User: How does a binder grip a helical surface where aromatic and small hydrophobic side chains lie among many charged ones? My target is an HMG box domain-containing protein from Chlorella ohadii, possibly just one domain of it.

Target sequence: MRLPAEKEAAREAAREVQTKWRANMSPAEKEAYREAMNEAQRTYRVNMSPAEKEAMNEARRDKRVNMSPAEKEAYREADRNKKKARTH

Starting minibinder, 76 residues: FSPAIYGLFRELRAKLAAADDPAAGLALLEEYQDKVIEEVADSGIDYTEEEITRMFSILGGLFVAFVREYKRRMAQ

The predicted pose of the binder on its target:
């Protein structure tokens, strides 16, 4: 059984190996890994549709509606500035 | 490698087979990289740097293979 300090040291060593692995991949591995990462990012962009952006905007709006009394006072100040800055 | 480490490889492969898209696959890869780190930290086994590097290489290879298969299916 390892002591907590020994576990933390082992974790940090393994993270350093992870960093070295990423830096020292062969050219073929780097190309394959990068292409796969790009595909994951493309999927994110495709999945961030107008509907996803609208859901994010609704979450911000819902936050304002569901604020406590103290939060409403801070919101009133921020909302005044937002409306002045926003084109509607 | 220990049975726990081989278990992580099998788990990731199975979860990638059920993953919907490359973004979900990347999240799984990142999750299992962390699981390997924790298993190495918790195991009491003194894995060499080479062995740990191989673990990350295997996880990365599973992710890459999954994304390639995904792209192949989408091209049909």
């Amino acid at each position: 059984m390892r002591l907590p300090a020994e576990k933390e040291a082992a974790r940090e060593a393994a993270r350093e190996v992870q960093t070295k692995w990423r830096a020292n991949m062969s050219p073929a591995e780097k190309e394959a890994y990068r292409e796969a990462m790009n595909e994951a990012q493309r999927t994110y962009r495709v999945n961030m549709s107008p509907a996803e952006k609208e859901a994010m905007n609704e979450a911000r709006r819902d936050k304002r509606v569901n604020m406590s009394p103290a939060e409403k006072e801070a919101y009133r100040e921020a909302d005044r500035n937002k409306k002045k800055a926003r084109t509607h | 490698f220990s049975p726990a480490i081989y278990g992580l490889f099998r788990e990731l492969r199975a979860k990638l087979a059920a993953a919907d898209d490359p973004a979900a696959g990347l999240a799984l890869l990142e999750e299992y990289q962390d699981k390997v780190i924790e298993e190495v930290a918790d195991s009491g086994i003194d894995y060499t740097e080479e062995e740990i590097t191989r673990m990350f290489s295997i996880l990365g290879g599973l992710f890459v293979a999954f994304v390639r298969e995904y792209k192949r299916r989408m091209a049909q």

Expert: It has to cover nonpolar surface while leaving nearby charges either paired or in water. The starting binder does this mainly with its second and third helices. All structures and outcomes here are computed, and none is an experimental measurement. Each step is compared with the parent sequence, meaning the best design so far.

User: What do D21Y and Q33V do?

Expert: The variant scores about level with the parent sequence, so neither is kept. Binder loop residue Asp21 loses its hydrogen bond to target Asn47 on becoming tyrosine. In helix 2, Val33 rests against target Gln18, where glutamine makes a hydrogen bond.

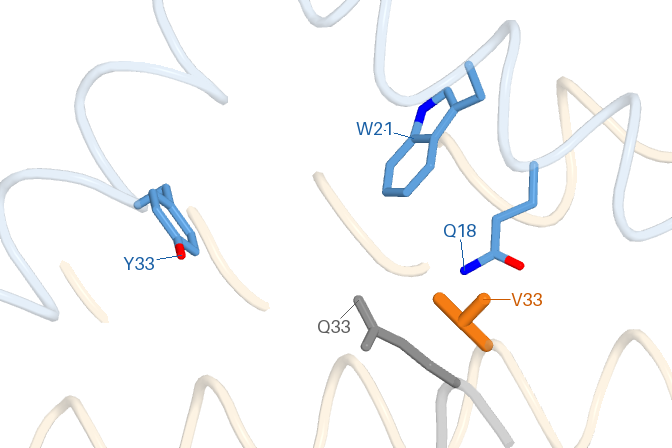
Q33V beside target Gln18, Trp21 and Tyr33, with the old side chain gray, the new one orange and target residues blue. Only one of the repeated predictions is pictured each time, with dashes for its possible hydrogen bonds; the text counts only contacts that most of the models share.

User: What about Y6R with F66H?

Expert: Predicted binding is essentially unchanged, and the parent sequence stays. These positions, in binder helices 1 and 3, have no lasting contact with the target before or after.

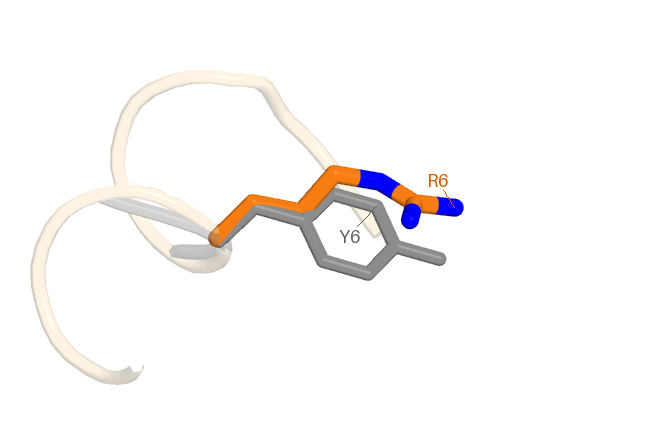
Y6R, with the old binder overlaid on the new pose and no target residue near enough to draw.

User: And L29F with E30I?

Expert: This pair is predicted to bind better, and both mutations carry forward. In binder helix 2, Leu29 touches target Tyr33, while Phe29 also reaches target Trp21, plausibly because a broad ring fits well between two aromatics. Binder Ser57 gains a hydrogen bond to that tryptophan too. Position 30 stays out of contact, making Phe29 the likelier contributor, though the step doesn't separate them.

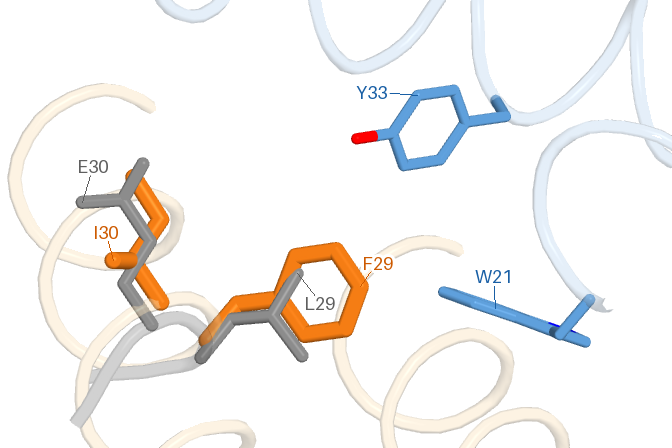
L29F and E30I with target Trp21 and Tyr33.

User: How do A41P and V67I fare?

Expert: They score below the parent sequence and are dropped. In binder helix 2, Ala41 lies against target Ala10 and Arg11, whereas proline meets target Lys7 and Ala10. Binder Ile67 keeps valine's contacts with target Ala36 and Glu39. Proline lacks a backbone NH and may distort the helix, but the bulkier isoleucine could also contribute.

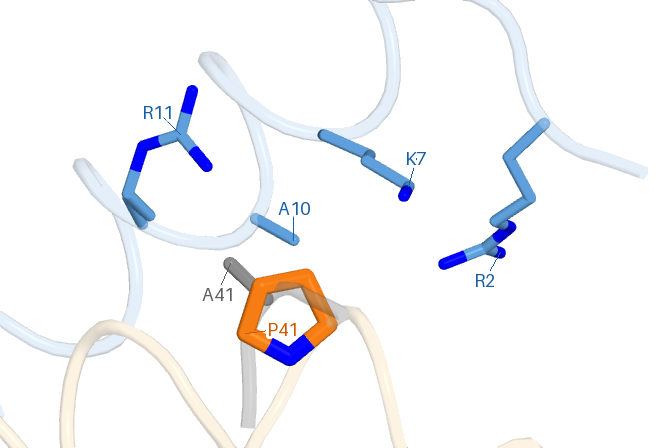
A41P near target Arg2, Lys7, Ala10 and Arg11, with the old binder overlaid on the new pose.

User: What happens with F29L, S43I and V64P?

Expert: The design is predicted to bind more weakly, so none is retained. Binder Leu29 doesn't reach target Trp21, and binder Ser57 loses its hydrogen bond to that ring. Loop position 43 stays off the target. Binder Pro64 touches target Tyr33 and Ala36 as well as valine's partner, Ala32, but a proline within helix 3 may cost more than those contacts return.

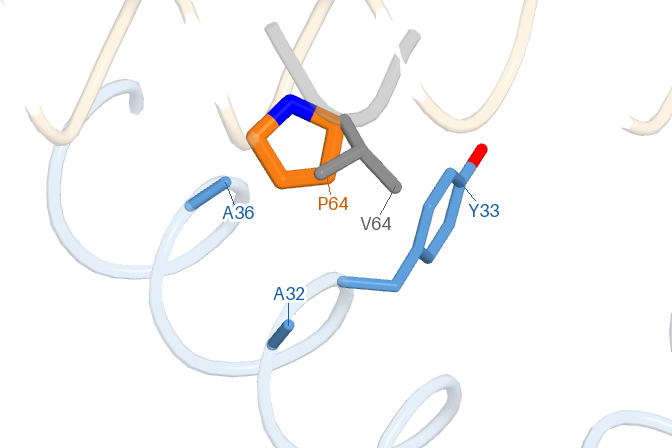
V64P with target Ala32, Tyr33 and Ala36.

User: What about Q33E, D46E and G60A?

Expert: Together they are predicted to bind more tightly, giving a new parent sequence. Binder Glu33 preserves the hydrogen bond to target Gln18, and its negative charge adds a salt bridge to target Arg22. In helix 3, Ala60 sets a methyl group against target Trp21 and Tyr33, where glycine has no stable contact; alanine also generally favors helices. Either change could explain the gain, which comes although binder Phe29 loses touch with target Trp21. Loop position 46 has no steady partner either way.

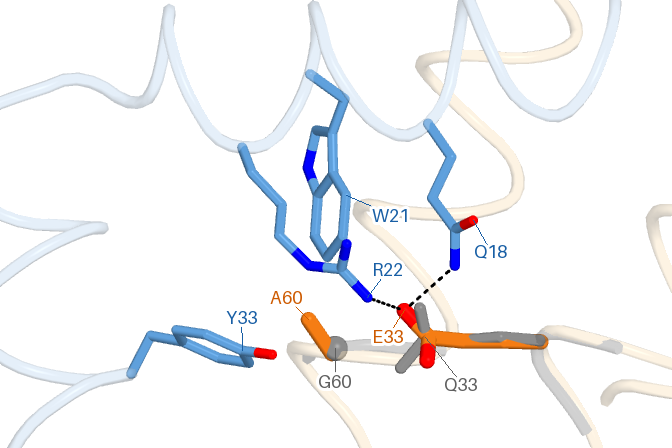
Q33E and G60A with target Gln18, Trp21, Arg22 and Tyr33.

User: And A18E, D20A and A24V?

Expert: They make no clear difference to predicted binding and are left behind. These binder positions run from helix 1 through the loop into helix 2, and neither the old nor the new residues consistently engage the target.

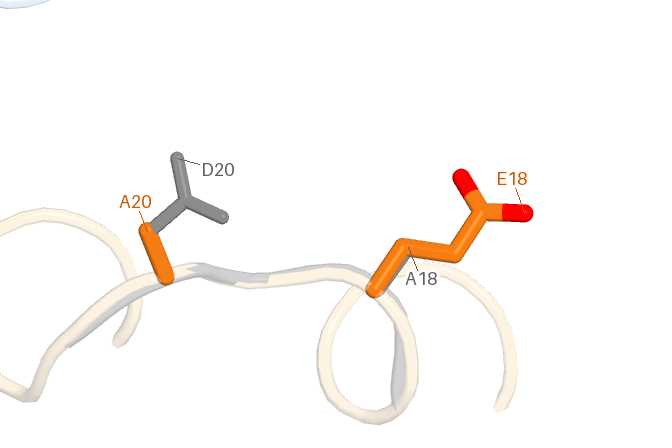
A18E and D20A, with the old binder overlaid on the new pose and no target residue within drawing range.

User: What does Y6R do alongside E49D?

Expert: The result is roughly a tie, leaving the parent sequence in place. In binder helix 3, Glu49 touches target Val17 and forms a salt bridge with target Lys20. The shorter aspartate keeps only the Val17 contact, suggesting that the bridge is dispensable. Binder position 6 remains away from the interface.

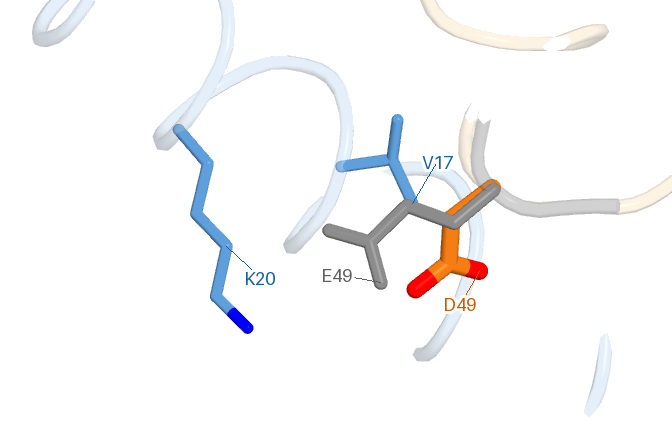
E49D with target Val17 and Lys20.

User: And A18E alongside E49D?

Expert: This also scores about the same and isn't adopted. Binder Asp49 again stays on target Val17 without the bridge to Lys20, while binder position 18 finds no partner as alanine or glutamate.

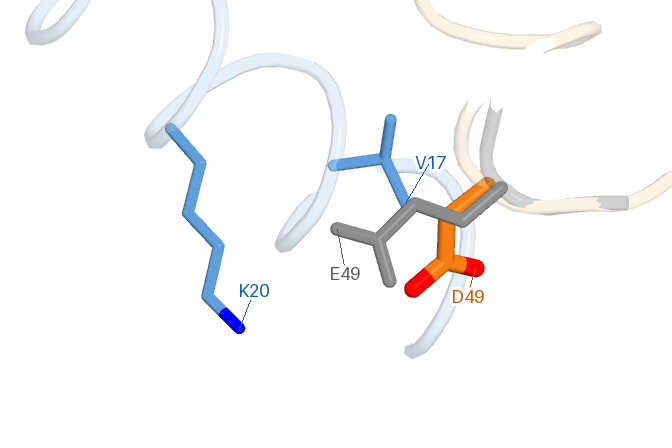
E49D beside target Val17 and Lys20.

User: How about L26Q with S57F?

Expert: That combination is predicted to bind worse and is discarded. In binder helix 2, Gln26 still meets target Met37 and Ala40, but puts a polar amide where leucine offers hydrocarbon. In helix 3, Phe57 trades serine's hydrogen bond to target Trp21 for contact with target Glu29. Either mismatch in polarity could be responsible.

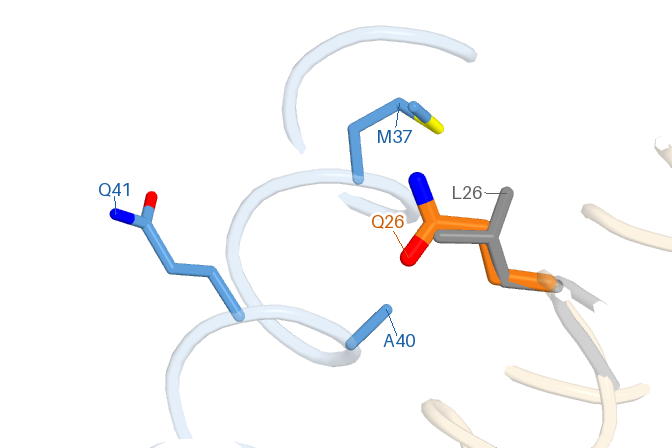
L26Q with target Met37, Ala40 and Gln41.

User: What follows from F29L and A60G?

Expert: The variant scores below the parent sequence, so Phe29 and Ala60 stay. Binder Leu29 still touches target Tyr33, but Gly60 gives up alanine's contacts with target Trp21 and Tyr33, and the hydrogen bond from binder Ser57 disappears. This fits a useful space-filling role for the methyl group, although both residues change at once.

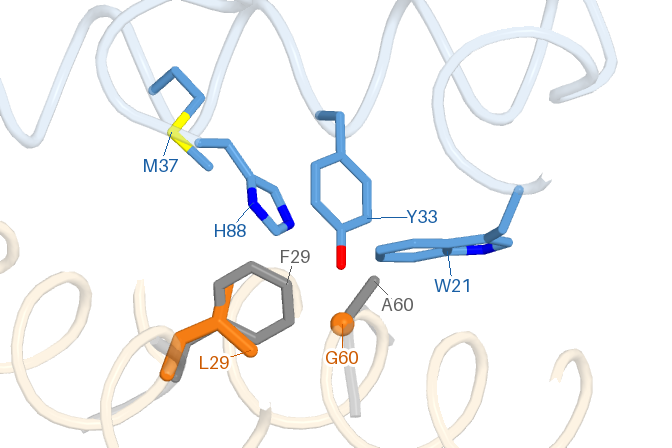
F29L and A60G with target Trp21, Tyr33, Met37 and His88.

User: What about A23Y and F56Q?

Expert: Weaker binding is predicted, and neither is kept. In binder helix 3, Phe56 covers target Val17, Gln18 and Trp21. Glutamine hydrogen-bonds to Gln18 and still touches Trp21 but leaves Val17, so lost nonpolar coverage may be the cost. In helix 2, Tyr23 retains alanine's contact with target Tyr44 and exchanges packing against target Thr43 for a backbone hydrogen bond.

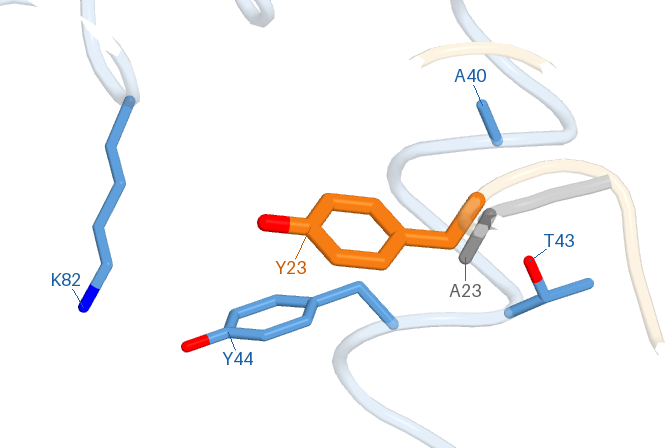
A23Y with target Ala40, Thr43, Tyr44 and Lys82.

User: And E49Q with F63S?

Expert: This design scores far below the parent sequence and is rejected. In binder helix 3, Phe63 sits against target Ala36 and Met37, and the small, polar serine holds neither. Binder Gln49 keeps target Val17 but loses the salt bridge to Lys20. Since the aspartate variants lose that bridge without evident penalty, removing the ring is the likelier cause.

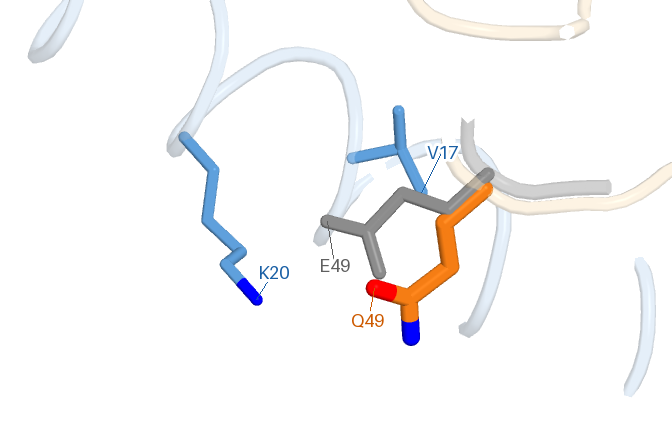
E49Q with target Val17 and Lys20.

User: What do I52T and F56L do?

Expert: They are predicted to bind worse, so the parent sequence stands. Binder Thr52 still touches target Val17, with less hydrocarbon than isoleucine. Binder Leu56 keeps target Gln18 and Trp21 but, like glutamine, misses Val17. Both helix 3 mutations thin the cover over that valine, which may explain the decline.

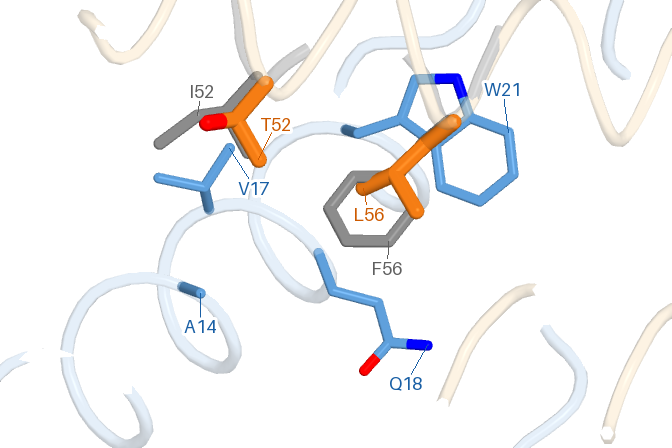
F56L and I52T with target Ala14, Val17, Gln18 and Trp21.

User: How does F1P with E49D fare?

Expert: It is predicted to bind far better, and both mutations enter the parent sequence. The contacts don't explain this. Binder position 1, at the N-terminus, has no persistent target contact as either residue, and Asp49 again keeps target Val17 while losing Lys20. Because E49D changes little in its other pairings, the gain plausibly depends on F1P, alone or in combination.

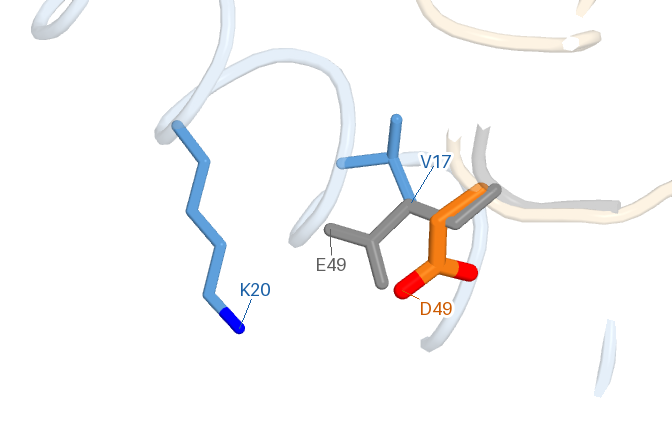
E49D next to target Val17 and Lys20.

User: What about D42Q and S43Q?

Expert: Predicted binding hardly moves, and they aren't carried forward. At the end of binder helix 2, Asp42 forms a salt bridge with target Lys7, whereas glutamine only grazes target Arg2 and Lys7. In the adjoining loop, Gln43 gains a backbone hydrogen bond to Arg2 that serine lacks, perhaps offsetting the loss.

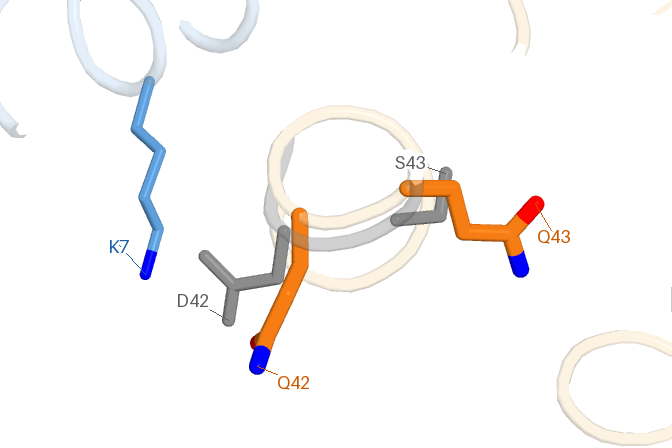
D42Q and S43Q with target Lys7.

User: And F29L with E33Y?

Expert: The pair scores on a par with the parent sequence, which is retained. Binder Leu29 only brushes target Tyr33, against which phenylalanine rests. The binder's new Tyr33 gives up glutamate's links to target Gln18 and Arg22, but lies against target Trp21 and hydrogen-bonds to the target's own Tyr33. One aromatic ring may be compensating for the removal of another.

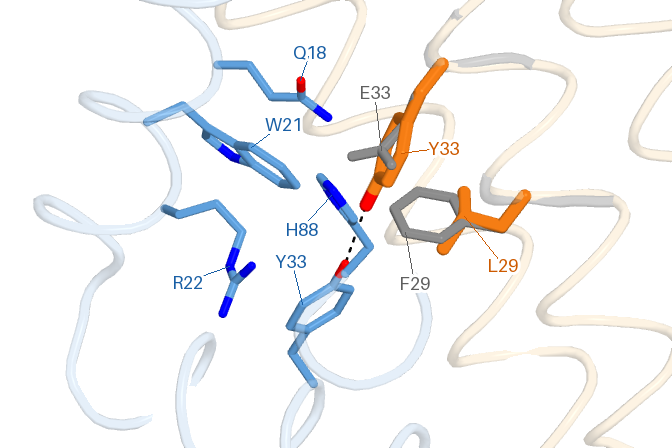
E33Y and F29L with target Gln18, Trp21, Arg22, Tyr33 and His88.

User: Which design comes out best overall?

Expert: The one carrying F1P, L29F, E30I, Q33E, D46E, E49D and G60A. It scores far above the starting design, and its interface is predicted with confidence.

Final sequence: PSPAIYGLFRELRAKLAAADDPAAGLALFIEYEDKVIEEVADSGIEYTDEEITRMFSILAGLFVAFVREYKRRMAQ

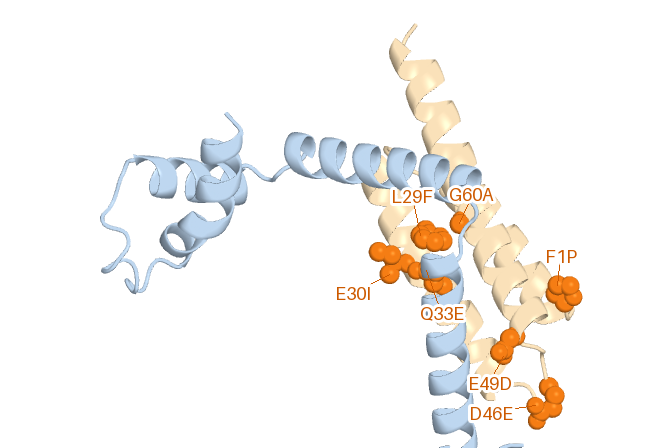
The whole final complex, with the target pale blue, the binder pale orange and side chains that differ from the start as orange spheres.

User: So what does this target want from a binder?

Expert: The predictions favor a hydrophobic face across binder helices 2 and 3, although individual roles are inferred from mutations made in groups. That face has Phe63 on target Ala36 and Met37, Leu26 on target Met37 and Ala40, and Ile52 and Phe56 over target Val17. Around target Trp21 and Tyr33, the favored binder residues are an aromatic Phe29, a small Ala60 and a hydrogen-bonding Ser57.

Acidic binder residues pair with the surrounding positive charges: Glu33 with target Arg22, Asp34 with Arg15, Glu38 with Arg11 and Asp42 with Lys7. Salt bridges look more negotiable than the core, since variants lacking those from binder positions 33, 42 or 49 can score level. The best design also has proline at position 1, for reasons the interface doesn't reveal.

The predictions argue against proline at helical binder positions 41 and 64, glycine at 60, a bulky ring at 57, and smaller or more polar side chains at 26, 52, 56 and especially 63.